A tryptophan sits at the heart of this site on a MafI family immunity protein from an unclassified Streptomyces, with phenylalanines to one side and a run of acidic residues to the other.

Target sequence: MDPSHDADIHRIVDSLTRRAAARGLPHLNFLGSVRELVGTGEPDTAIDWLINGVNAFRLPMRHAEYARLLAIAELLDGPDSVTDIDPDLLIEDTDDA

Starting minibinder, 92 residues: SEEALKALKLAEEAKLEGEELFALLIAMVRSPDEAGREAARKHLQRAFQSMPEEVRDRVFEYIAEYLLKLPKEERKEVAKVMSKVQREIEKR

The predicted pose of the binder on its target:
Amino acid sequence: MDPSHDADIHRIVDSLTRRAAARGLPHLNFLGSVRELVGTGEPDTAIDWLINGVNAFRLPMRHAEYARLLAIAELLDGPDSVTDIDPDLLIEDTDDA
Amino acid sequence: SEEALKALKLAEEAKLEGEELFALLIAMVRSPDEAGREAARKHLQRAFQSMPEEVRDRVFEYIAEYLLKLPKEERKEVAKVMSKVQREIEKR
Repeated sequence: MDPSHDADIHRIVDSLTRRAAARGLPHLNFLGSVRELVGTGEPDTAIDWLINGVNAFRLPMRHAEYARLLAIAELLDGPDSVTDIDPDLLIEDTDDA
Repeated sequence: SEEALKALKLAEEAKLEGEELFALLIAMVRSPDEAGREAARKHLQRAFQSMPEEVRDRVFEYIAEYLLKLPKEERKEVAKVMSKVQREIEKR
């Protein structure tokens, strides 16, 4: 397990938490679940659950965040849901809409 | 007020649906034969497709809260089942 992968997932979750709050959705349970899954050594499950929640709540994701998750998912060889993200949710790296 | 009553009705509906759907997830993950697992998955899919969006969102949050109460192996299976259900909903 590479700690830098965990840190990248946490950073992405933190950004999504801020975006969700800005969209009137503070304290989404699924984001907390993702943090806990990373913390218990389950980053493969964490990534699949993160994508489930992003699609369900229509949370925007930056292209850089998507690319990083895809790279981590390929290294883990377990998560297969990253390409399931709705492409309409991908935003410019400078946007936080 | 009308808004308060609507919110209470939605919360009660989401709790009942969440409990039912979580029980189906557990039954699928733990022991059903393959035909039983497929029937349960289709039931989950139909239930999510028929829910109002606000109920579906609350049910998803209910499942997310209880996911961590499962053993690690079951958490992975639940995430995979939910990914499959989500894919089928998008085909609509």

Binder helix 3 lays F60, A64 and L67 against that tryptophan, W49, while helix 4 offers lysines and arginines to target E42, D44, D48, D80 and D84. All structures are modeled, and every binding effect is a prediction rather than a measurement.

R to E at position 75 likely makes a far poorer binder than the starting sequence, which stays the working design. The arginine, on helix 4, forms a salt bridge with target E42, whereas the variant cannot be placed reliably on the target. Repulsion between the carboxylates is a plausible cause.

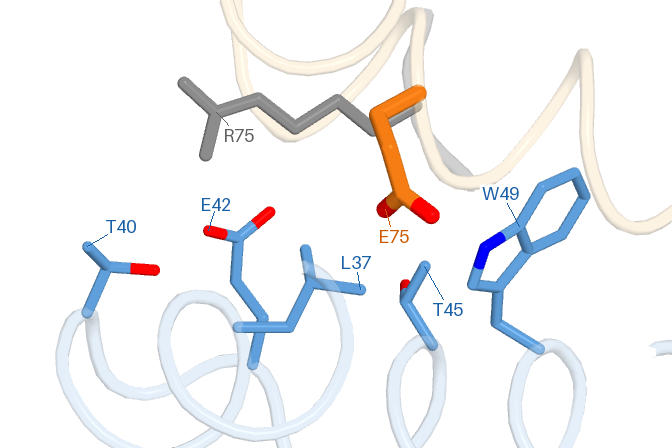
R to E at position 75, laid onto the earlier pose, with the old side chain gray, the new one orange, and target residues including T40, E42 and T45 blue. Dashes in these pictures mark polar contacts in a single prediction; a bond that most other predictions lack is treated as absent in the text.

The predicted outcome for Q to N at position 86, compared with the working design, is a loss. On helix 4, glutamine only grazes target N52 and A56. The shorter amide hydrogen-bonds to N52, but binder K80 loses its bond to the target G78 backbone, which may outweigh that gain.

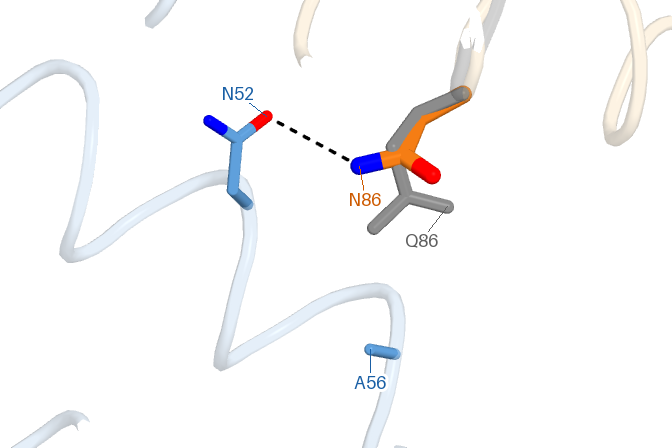
Q to N at position 86, beside target N52 and A56.

Put simply, R to M at position 75 should leave the binder sticking about as before. The salt bridge to target E42 gives way to packing against E36 and T40, and the pose shifts, drawing helix 3 away from target F57 and toward N29. The bridge thus seems replaceable by neutral packing, though the edit is not kept.

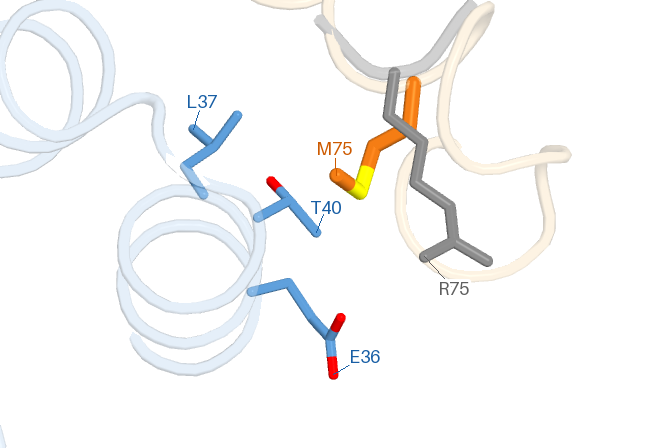
R to M at position 75, with the old binder laid onto the new pose, near target E36, L37 and T40.

For R to T at position 87, the prediction is weakened binding. Arginine reaches from helix 4 to form a salt bridge with target D84, which the short, neutral threonine hardly contacts. That probably explains the loss, though binder K72 also gives up its hydrogen bond to the target T40 backbone.

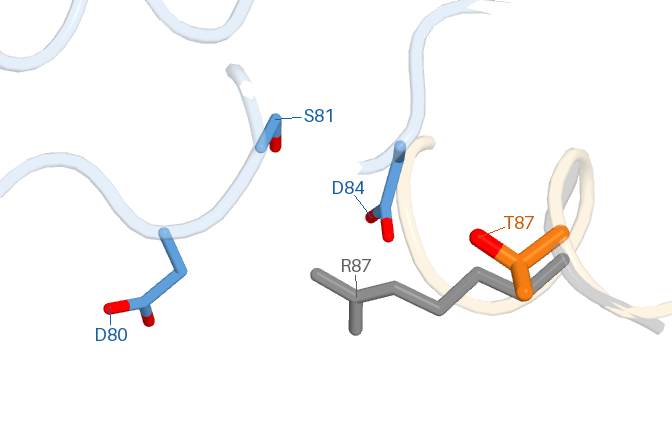
R to T at position 87, facing target D80, S81 and D84.

If I to Y at position 63 is made, the binder is expected to bind worse. Isoleucine on helix 3 just brushes target W49, while tyrosine rests against it. The contacts do not explain why this added aromatic packing fails to help.

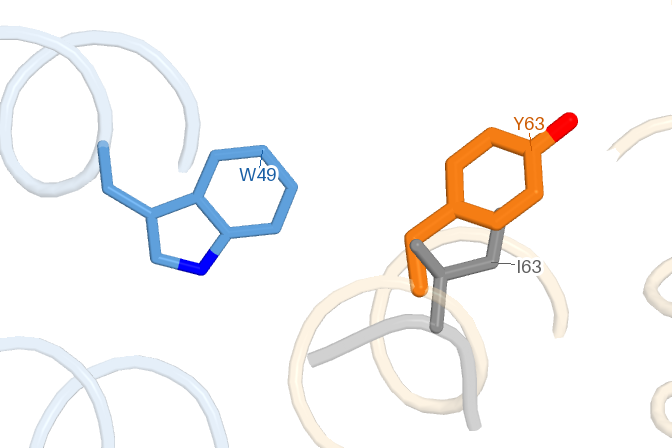
I to Y at position 63, next to target W49.

L to I at position 68 likely gives a better binder, and this variant becomes the working design. Leucine on helix 3 lies against target S33, E36 and L37, and isoleucine keeps S33 and E36. Branching nearer the backbone may fit this helical surface better, but no new contact accounts for the gain.

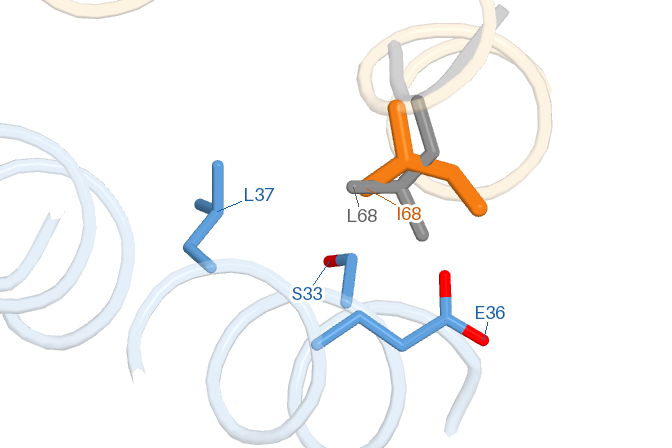
L to I at position 68, against target S33, E36 and L37.

The computed outcome for E to H at position 90, against the new working design, is a wash. Glutamate in this binder loop leans on target N55, and histidine only skims it, suggesting that the contact matters little. Glutamate stays.

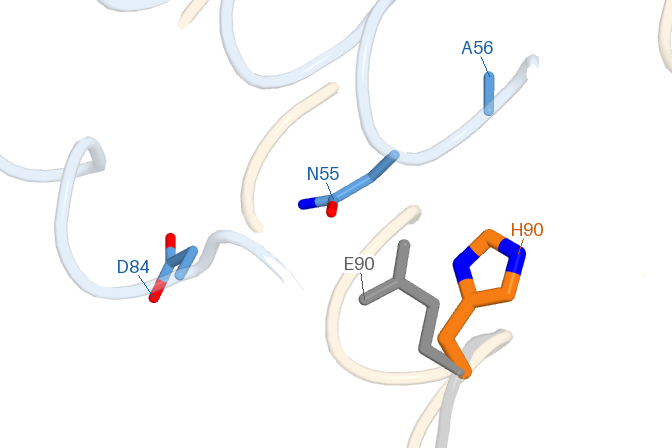
E to H at position 90, near target N55, A56 and D84.

R to E at position 75, now alongside binder I68, is predicted to make the binder stick far less tightly. Once again an arginine paired with target E42 is replaced, and no dependable bound arrangement emerges. The acidic patch appears intolerant of a negative charge here.

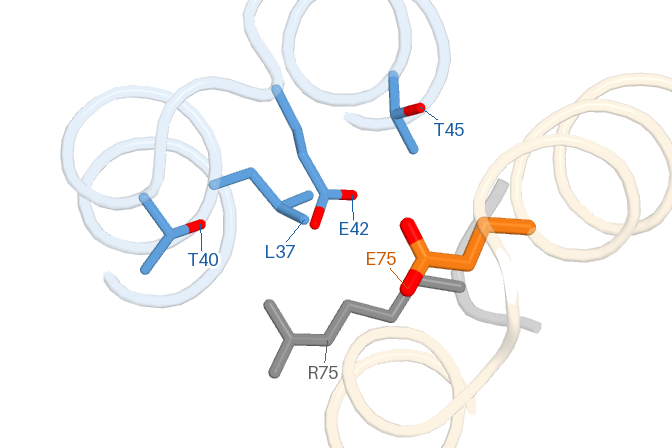
R to E at position 75, with target L37, T40, E42 and T45.

For I to V at position 68, the prediction is essentially unchanged binding, so isoleucine remains. Valine keeps the contacts with target S33 and E36 and also meets L37. Both side chains branch at the beta carbon, which suggests that shape counts for more than size here.

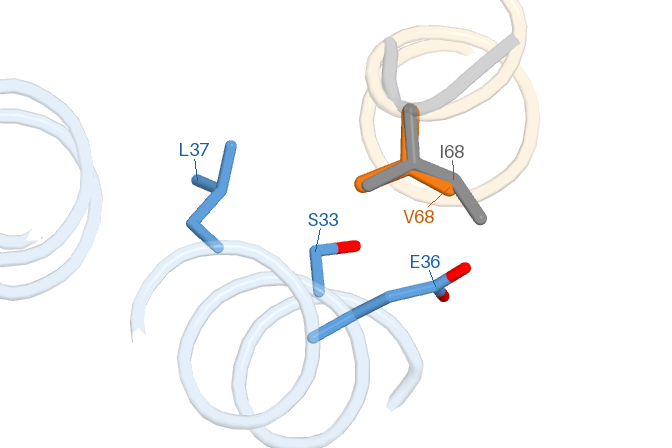
I to V at position 68, against target S33, E36 and L37.

With Q to M at position 86, the binder is expected to bind far worse. Methionine settles against target A56, where glutamine lightly touches N52 and A56. Elsewhere, the binder S83 backbone gains a hydrogen bond to target N52, but binder E61 and A64 lose contacts with target N29, and binder K72 loses its bond to target T40. These scattered losses suggest a disturbance across the interface.

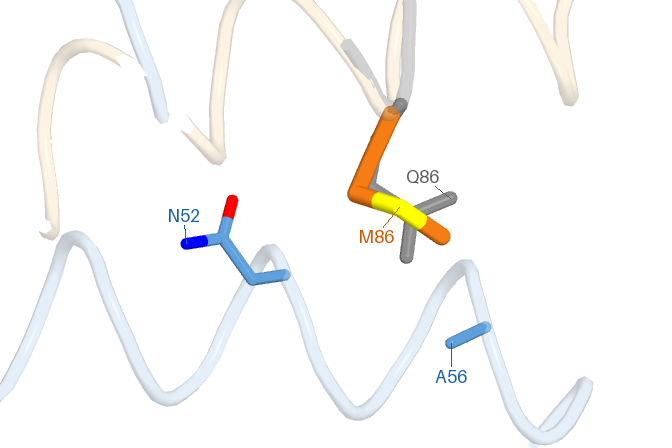
Q to M at position 86, beside target N52 and A56.

K to E at position 72 likely yields a poorer binder than the working design. Lysine on helix 4 donates a hydrogen bond to the target T40 backbone and lies along E42. Glutamate cannot donate that bond and brings a like charge close to E42, which also loses its packing with binder R75. Repulsion again seems to contribute.

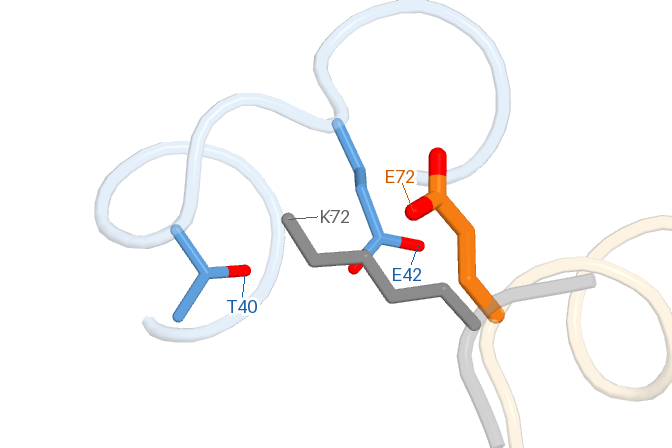
K to E at position 72, near target T40 and E42.

The modeled outcome for R to T at position 87, repeated on the working design that carries I68, is a loss. Here arginine forms salt bridges with target D80 and D84, while threonine scarcely reaches D84. New contacts from binder S83 to target S81 and from binder Q86 to target A56 apparently do not compensate.

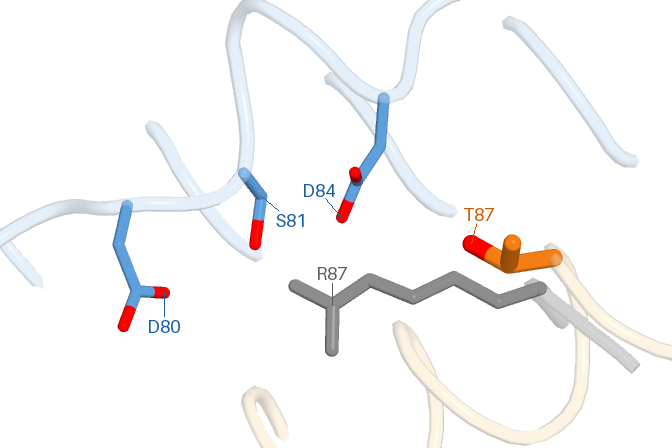
R to T at position 87, with target D80, S81 and D84.

R to Q at position 87 is predicted to loosen the binder's hold. Glutamine still lies against target D84 and hydrogen-bonds to it, but the salt bridges go, as does the bond from binder K80 to the target G78 backbone. Length and polarity seem insufficient without positive charge.

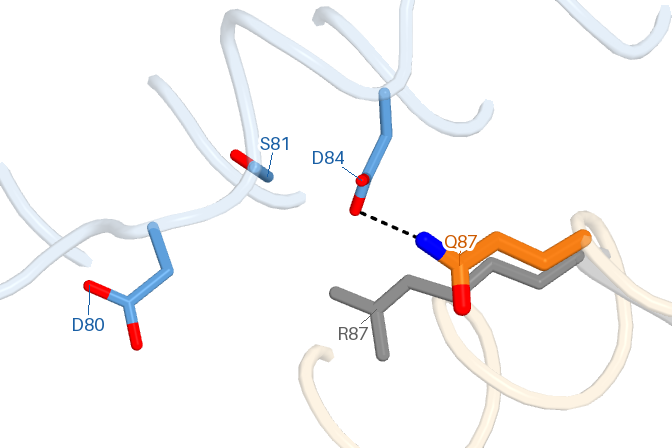
R to Q at position 87, facing target D80, S81 and D84.

For A to S at position 64, the prediction is improved binding, and the edit joins the working design. Alanine on helix 3 nestles among target N29, F30 and W49. Serine preserves that packing and hydrogen-bonds to W49, while its backbone makes a bond to target S33 also seen in the starting design. The hydroxyl probably helps by supplying a polar partner for the tryptophan with little added bulk.

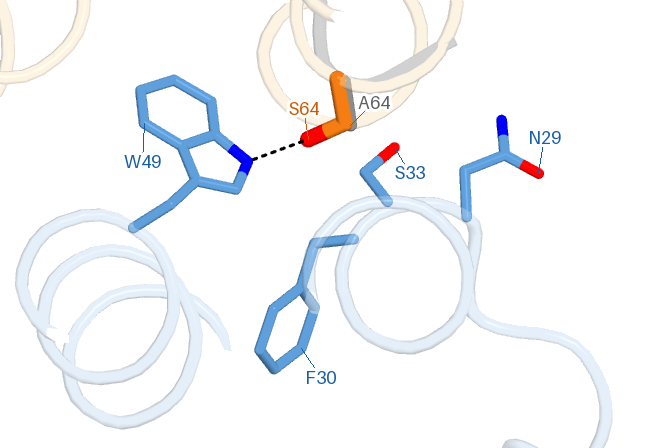
A to S at position 64, among target N29, F30, S33 and W49.

If R to I at position 87 is made on this working design, binding is expected to worsen. Isoleucine touches target D84 but cannot form arginine's salt bridges. Binder K80 also loses its bridges to target D48 and D80, while hydrogen bonds rearrange around binder S83 and Q86. Hydrophobic contact looks a poor substitute for charge pairing here.

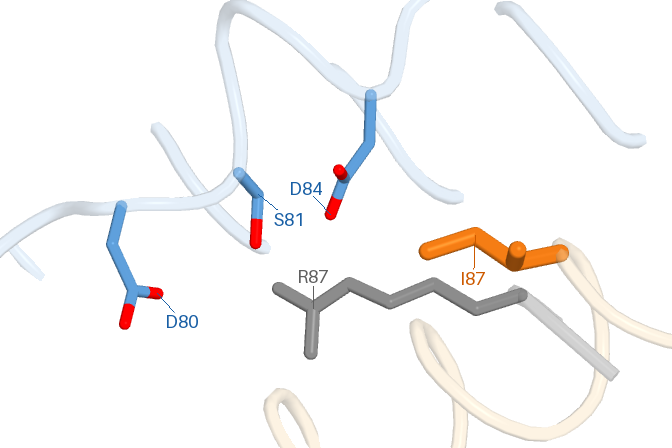
R to I at position 87, near target D80, S81 and D84.

S to N at position 83 is likely on par with the working design and is not carried forward. Like serine, asparagine on helix 4 hydrogen-bonds to target N52, and it adds backbone-mediated bonds with D48 and N52. Binder E90 gains a salt bridge to target R58, while binder F60 loses contact with target A56. The changes may simply offset each other.

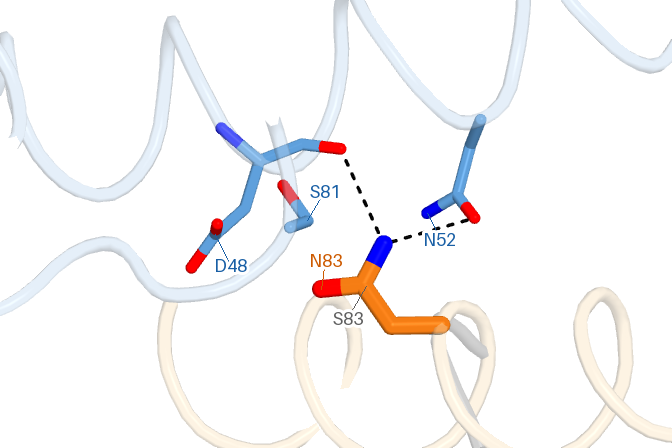
S to N at position 83, beside target D48, N52 and S81.

The predicted outcome for E to R at position 90 is neither gain nor loss, and the working design stands. Glutamate has no consistent target partner in this design, and arginine hydrogen-bonds to the target D84 backbone. A bond from a presumably mobile loop may be worth little.

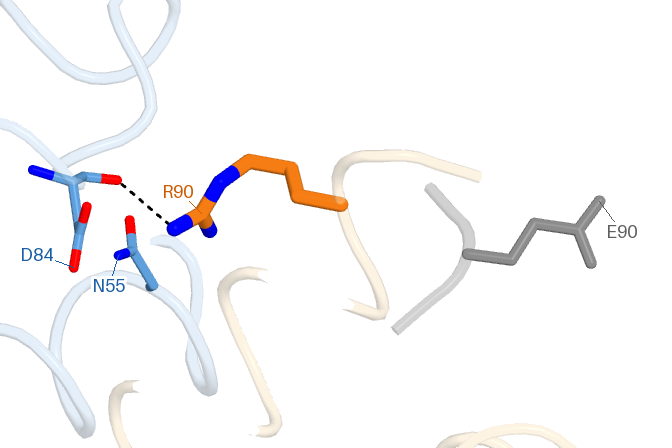
E to R at position 90, with the old binder laid onto the new pose, near target N55 and D84.

The best design overall combines L to I at position 68 with A to S at position 64. It is predicted to bind better than the start, and its interface is modeled with confidence.

Final sequence: SEEALKALKLAEEAKLEGEELFALLIAMVRSPDEAGREAARKHLQRAFQSMPEEVRDRVFEYISEYLIKLPKEERKEVAKVMSKVQREIEKR

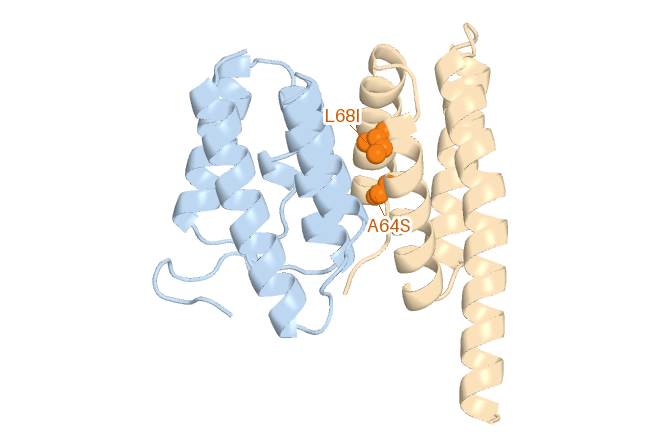
The whole final complex, with the target pale blue, the binder pale orange, and the edited side chains I68 and S64 as orange spheres.

The predictions favor a binder that surrounds target W49 with hydrophobic side chains and answers the neighboring acids with positive charge. Binder F60 spans target F30, W49 and F57, binder L67 and M82 flank the tryptophan, and binder E61 bonds to the target backbone at N29 and F30, although no variant tests these positions. Nearby, the models prefer a small hydrogen-bonding serine at binder position 64 and a beta-branched isoleucine or valine at 68.

On helix 4, they favor lysine at 72, glutamine at 86 and arginine at 87, with the untested K76 and K80 supplying further salt bridges. Position 75 accepts arginine or methionine, while extra hydrogen bonds from 83 or 90 bring no clear predicted benefit. The predictions argue most strongly against glutamate at 75 and methionine at 86, and also against glutamate at 72, asparagine at 86, tyrosine at 63 and neutral replacements for R87.